# Side-chain choices in a nanobody designed against YscW

The target is YscW, a type III secretion system chaperone from Pseudomonas: MRKTLLFSVFLALGGCVSVPSPPAPLIDVRGQVRTPSPISQPAYVSVRLYSVTQQQLRLVAQARYRVTALPLHFAFRLMPTQVVGDSLLVRSELAWSDDGAVQSRSWQSVVPGESMNMQLGQLPCYPKCTISAATK

The starting nanobody is: EVQLVESGGGLVQPGGSLRLSCAASGFTFSSYDMSWVRQAPGKGLEWIGRIDPSGSADYNPSLQSLVTISRDNSKNTLYLQMNSLRAEDTATYYCARAAIEDPDFPFFWGQGTTVTVSS

This is the structural model for those sequences.
Amino acid sequence: MRKTLLFSVFLALGGCVSVPSPPAPLIDVRGQVRTPSPISQPAYVSVRLYSVTQQQLRLVAQARYRVTALPLHFAFRLMPTQVVGDSLLVRSELAWSDDGAVQSRSWQSVVPGESMNMQLGQLPCYPKCTISAATK
Amino acid sequence: EVQLVESGGGLVQPGGSLRLSCAASGFTFSSYDMSWVRQAPGKGLEWIGRIDPSGSADYNPSLQSLVTISRDNSKNTLYLQMNSLRAEDTATYYCARAAIEDPDFPFFWGQGTTVTVSS
Repeated sequence: MRKTLLFSVFLALGGCVSVPSPPAPLIDVRGQVRTPSPISQPAYVSVRLYSVTQQQLRLVAQARYRVTALPLHFAFRLMPTQVVGDSLLVRSELAWSDDGAVQSRSWQSVVPGESMNMQLGQLPCYPKCTISAATK
Repeated sequence: EVQLVESGGGLVQPGGSLRLSCAASGFTFSSYDMSWVRQAPGKGLEWIGRIDPSGSADYNPSLQSLVTISRDNSKNTLYLQMNSLRAEDTATYYCARAAIEDPDFPFFWGQGTTVTVSS
């Protein structure tokens, strides 16, 4: 009893260097963006991650890439608190300049634990879309 | 505020048919592309199809023979007819309004209605 009590007190005091509980595991969203045919000029590809929250899409994360060829690999590492809804989806868009008109795009839902394979669909105006032609 | 309310879900036997409805309010329904999207338990979202203001629809090729999307602009109502239902068609079905800049991107969503296909 005395040795057990001393061990308990020392264990409590020996725990003065406490390690906080590790944070919850990050949510990993990764994949590739592909095109039906090789691009003939450098492109800017945006990849936007949305969650479905309160019956509306909310932007959670985005990345922009300047590429000379596809496929492009992307990855997001998210805290669970960044994902409020039940579902995630990714929207990818390709343009010839950083603020230019969208030339091709796609969206796809995230399946947990699976790498995404996003095939861009060319707009009817491809490869010469303008901002007016890319919007309805 | 934009509101989309799905109805008509329930239990149906394999091989059966079901018609879902979506009542829209808070926007000019007749001016927007509308979509149906579904999510099976433990799966990602699956796009079913889209219908433009004129009633012209495009479908997910894997579902095209099983579904028909229609709309009644005078009733602010979107419909999904499903035929020859299978167990893998068990899902929550969502009505969605498209983004203005991308008629294929479902930007506003309903709460969903659950369809269960089981014998």

The site lies mainly on the target's β-strands, where Tyr50, Leu57, Leu89 and Trp107 offer nonpolar surface beside the positively charged Arg91 and Arg105. The nanobody meets it with its third complementarity-determining loop (CDR3) and several framework residues.

Every structure and binding effect described here is computed, not measured. Each round compares one nanobody mutation with the baseline, the best design so far.

## Round 1: Position 106

With valine in place of Pro106, the modelled interface deteriorates sharply. This CDR3 proline rests against target Trp107, whereas the valine variant has no reliable bound arrangement. Both residues are nonpolar, so the ring's shape or backbone restraint probably matters.

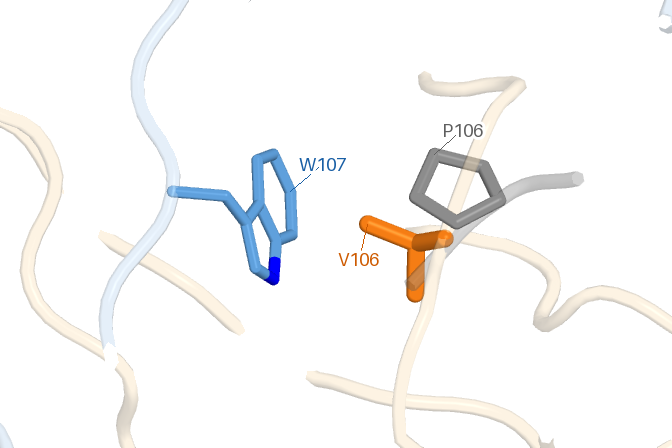
Valine (orange) in place of Pro106 (gray), with target Trp107 (blue). Each close-up shows one of several predicted models, with close polar atoms joined by dashes; a bond that most other predictions lack is treated as absent in the text.

## Round 2: Position 105

Leucine in place of Phe105 is predicted to be beneficial and enters the baseline. Leucine keeps the contacts with target Tyr50, Leu57, Arg91 and Trp107, giving up Leu89. Framework Trp109 also gains a backbone hydrogen bond to target Gln55, so the smaller side chain may let the nanobody settle more comfortably.

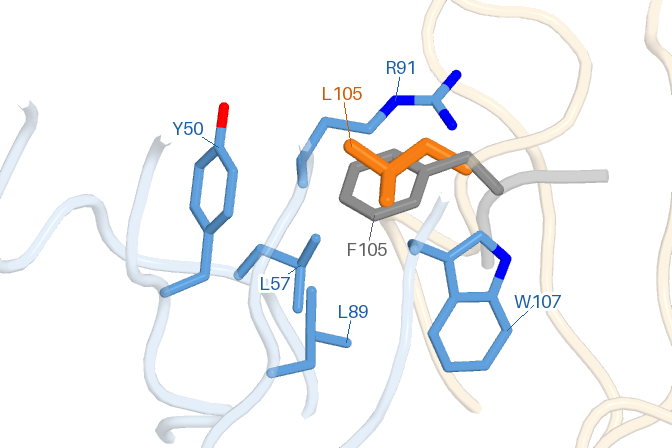
Leucine in place of Phe105, with target Tyr50, Leu57, Leu89, Arg91 and Trp107.

## Round 3: Position 103

Aspartate in place of Pro103 brings a large predicted loss. Proline only grazes target Arg105, yet the variant cannot be placed with confidence. So slight a contact does not explain the result; the loop's conformation may.

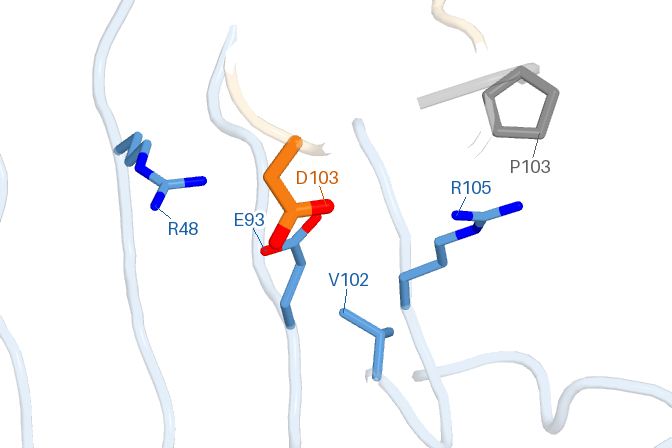
Aspartate in place of Pro103, overlaid on the baseline near target Glu93 and Arg105.

## Round 4: Position 100

Lysine in place of Ile100 is superior by the score and is carried forward. Isoleucine, early in CDR3, brushes target Thr135, while lysine makes no persistent target contact. The contacts leave this gain unexplained.

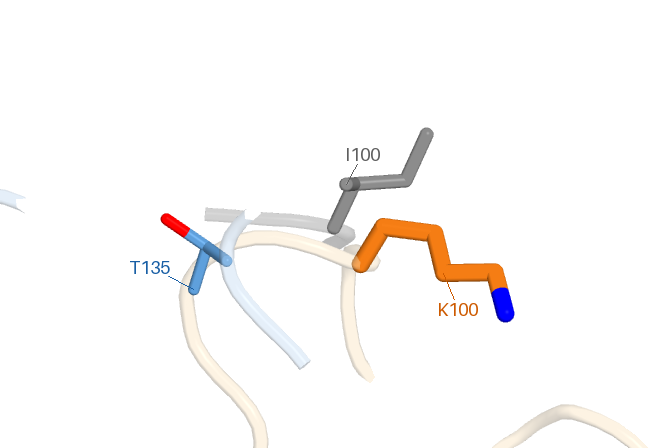
Lysine in place of Ile100, with target Thr135.

## Round 5: Position 104

Lysine in place of Asp104 is predicted to diminish binding greatly. In the current baseline, aspartate forms salt bridges with target Arg91 and Arg105 and a backbone hydrogen bond to target Trp107. Lysine yields no dependable complex, plausibly because it removes that attraction and faces like charges.

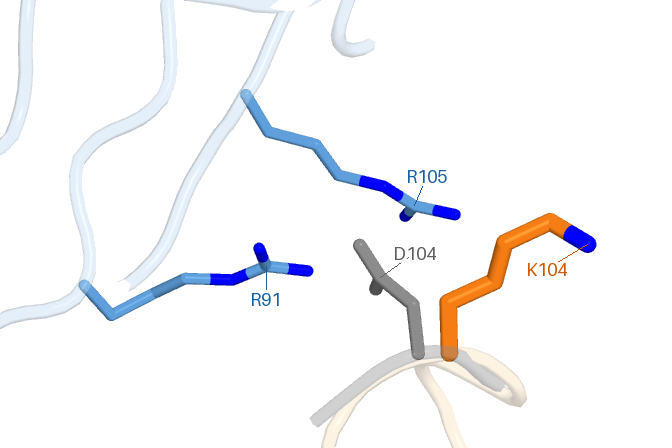
Lysine in place of Asp104, overlaid on the baseline near target Arg91 and Arg105.

## Round 6: Position 104

Serine in place of Asp104 is far inferior by the score, and its placement is uncertain. Serine is polar but cannot form salt bridges with the target arginines, suggesting that losing the negative charge is costly even without repulsion.

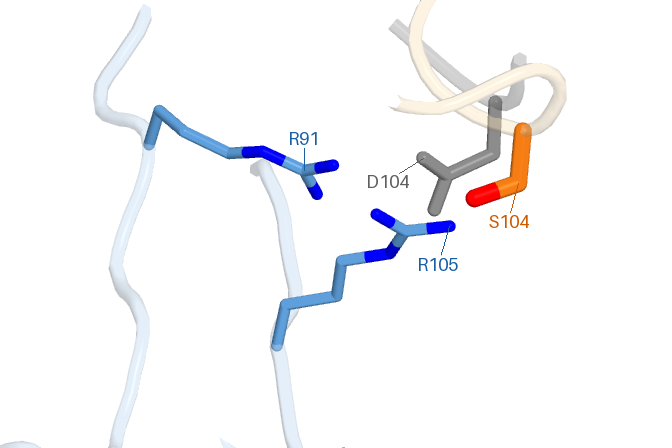
Serine in place of Asp104, overlaid on the baseline near target Arg91 and Arg105.

## Round 7: Position 107

Aspartate in place of Phe107 is predicted to be strongly deleterious. Phenylalanine lies against target Leu57, and their backbones share a hydrogen bond. Aspartate could in principle keep that bond, but no credible complex emerges, perhaps because a carboxylate suits this nonpolar neighbor poorly.

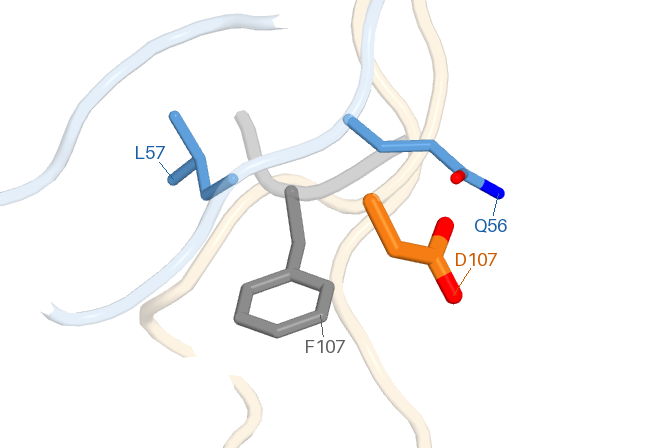
Aspartate in place of Phe107, with target Gln56 and Leu57.

## Round 8: Position 106

Phenylalanine in place of Pro106 produces a large predicted loss. An aromatic ring might seem a natural partner for target Trp107, but the variant finds no convincing fit. Aromatic surface apparently cannot substitute for proline's compact ring.

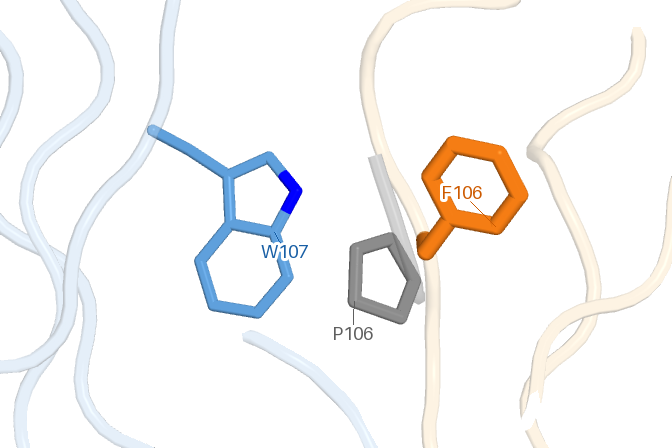
Phenylalanine in place of Pro106, overlaid on the baseline near target Trp107.

## Round 9: Position 102

With threonine in place of Asp102, the modelled interface deteriorates severely and loses a well-defined arrangement. Aspartate pairs with target Arg91 and Arg105 while lying near the like-charged target Glu93. In this baseline, the attraction seems to outweigh the repulsion.

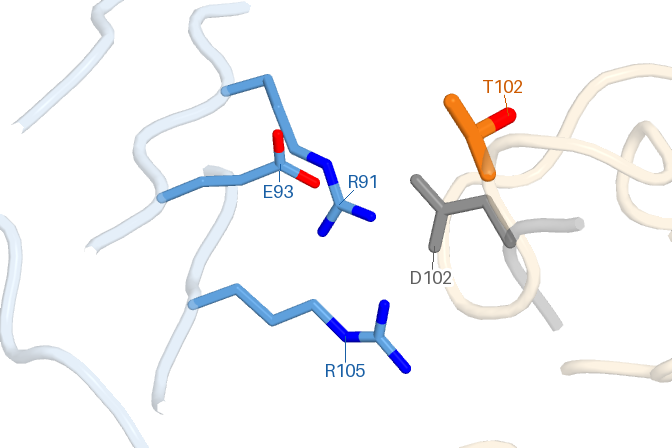
Threonine in place of Asp102, with target Arg91, Glu93 and Arg105.

## Round 10: Position 106

Leucine in place of Pro106 is far inferior by the score. Proline's contact with target Trp107 gives way to an uncertain complex. Leucine is more adaptable than valine, so valine's branching near the backbone is unlikely to be the whole difficulty.

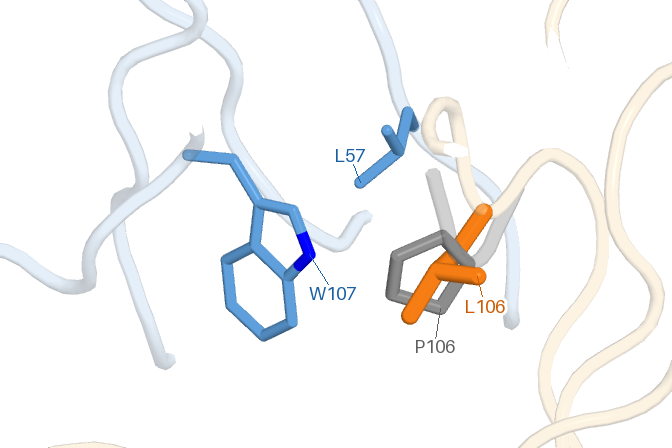
Leucine in place of Pro106, overlaid on the baseline near target Leu57 and Trp107.

## Round 11: Position 105

Aspartate in place of Leu105 is predicted to diminish binding sharply. Leucine nestles among target Leu57, Arg91 and Trp107, whereas the variant has no reliable placement. Stripping water from a charge here probably costs more than the nearby arginine repays.

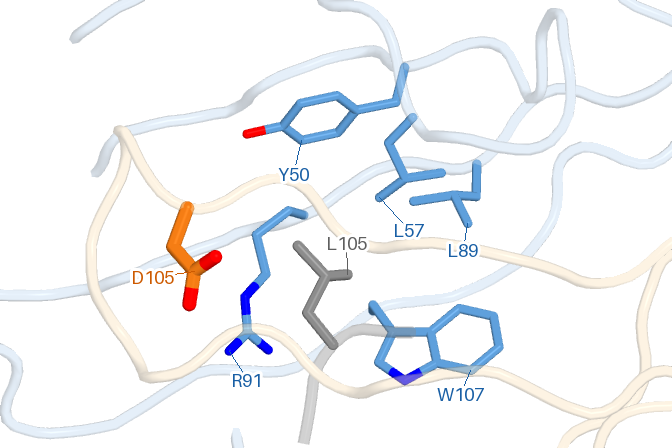
Aspartate in place of Leu105, overlaid on the baseline near target Leu57, Arg91 and Trp107.

## Round 12: Position 106

Aspartate in place of Pro106 is predicted to be highly deleterious, leaving the binding geometry unresolved. It removes the ring that meets target Trp107. Charged, aliphatic and aromatic replacements all fare badly, which points to proline's own geometry.

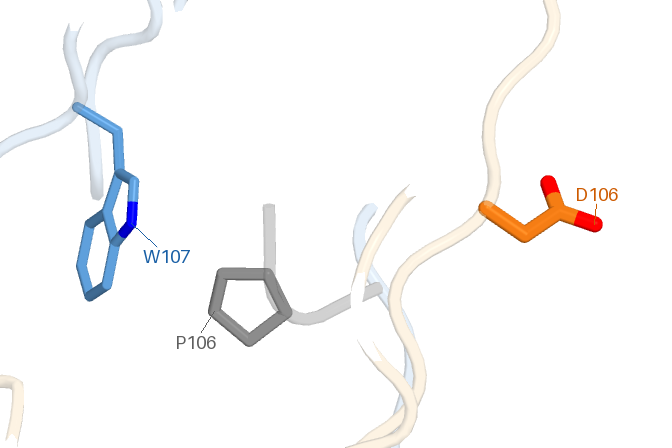
Aspartate in place of Pro106, overlaid on the baseline near target Trp107.

## Round 13: Position 103

Aspartate in place of Pro103 is now predicted to boost binding and joins the baseline. Where proline skimmed target Arg105, aspartate forms salt bridges with both target arginines. Nanobody Asp102 gives up its own bridges, escapes the like charge of target Glu93 and gains a backbone hydrogen bond to target Arg105.

This baseline differs from that of round 3 only by Lys100. The mutation's predicted effect therefore depends on a residue with no steady target contact, perhaps through loop shape or charge balance.

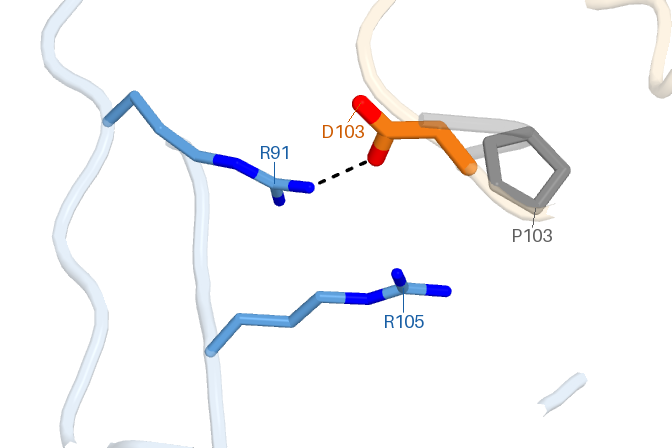
Aspartate in place of Pro103, with target Arg91 and Arg105.

## Round 14: Position 104

Proline in place of Asp104 gives a large predicted loss and no trustworthy complex. It removes a carboxylate that pairs with target Arg91 and Arg105, and the nanobody's new Asp103 apparently cannot compensate.

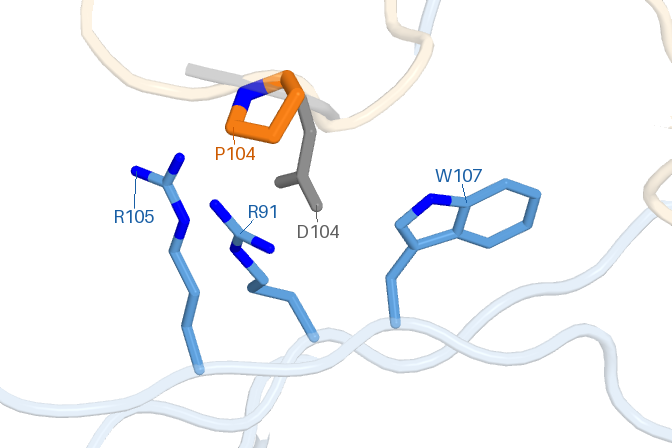
Proline in place of Asp104, overlaid on the baseline near target Arg91, Arg105 and Trp107.

## Round 15: Position 105

Isoleucine in place of Leu105 is far inferior by the score. Both touch target Tyr50, Leu57, Arg91 and Trp107, and framework Leu45 even gains contact with target Leu89. The contacts do not account for the loss, though branching nearer the backbone might strain the loop.

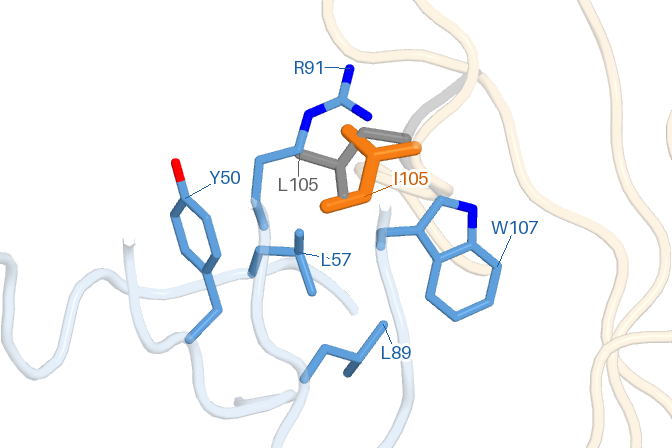
Isoleucine in place of Leu105, with target Tyr50, Leu57, Leu89, Arg91 and Trp107.

## Round 16: Position 104

With glycine in place of Asp104, the modelled interface deteriorates greatly, and no clear binding mode remains. Like every other replacement tried here, glycine lacks the charge that engages target Arg91 and Arg105, the likeliest common cause.

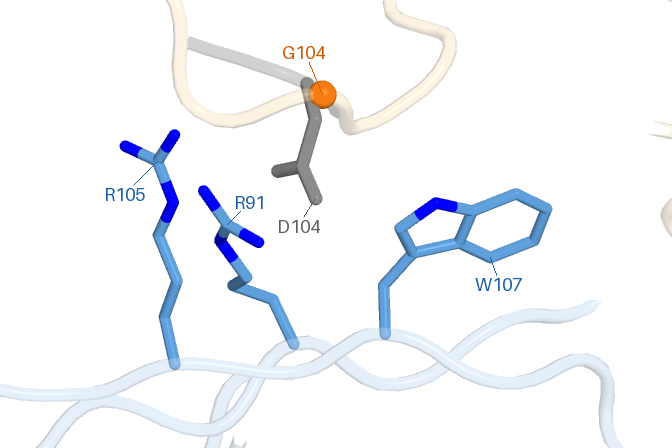
Glycine in place of Asp104, overlaid on the baseline near target Arg91, Arg105 and Trp107.

## What this target wants from a binder

The best design, from round 13, combines Lys100, Asp103 and Leu105. It is far superior to the start by the score, and its interface is modelled with confidence.

Its sequence is: EVQLVESGGGLVQPGGSLRLSCAASGFTFSSYDMSWVRQAPGKGLEWIGRIDPSGSADYNPSLQSLVTISRDNSKNTLYLQMNSLRAEDTATYYCARAAKEDDDLPFFWGQGTTVTVSS

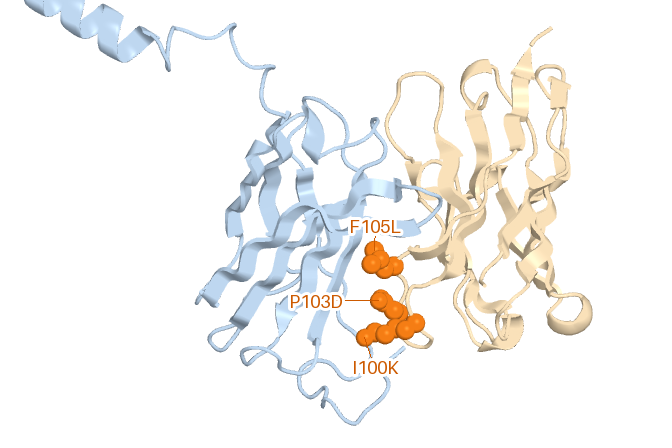
The final complex, with YscW pale blue, the nanobody pale orange and the side chains that differ from the start as orange spheres.

The predictions favor a CDR3 with an acidic stretch followed by a nonpolar one. Aspartates at 103 and 104 pair with target Arg91 and Arg105, although Asp103 helps only in the design carrying Lys100. Aspartate is also preferred to threonine at 102, a comparison made before position 103 changed. The nonpolar stretch does best with leucine at 105 among the target's hydrophobic residues, proline at 106 against target Trp107, and phenylalanine at 107 along target Leu57.

Framework Gln39, Leu45, Trp47 and Trp109, together with CDR3 Phe108, complete the modelled interface, but their preferences are untested. The predictions argue against removing the negative charge at 104, replacing Pro106, putting aspartate at 105 or 107, or treating isoleucine as equivalent to leucine at 105.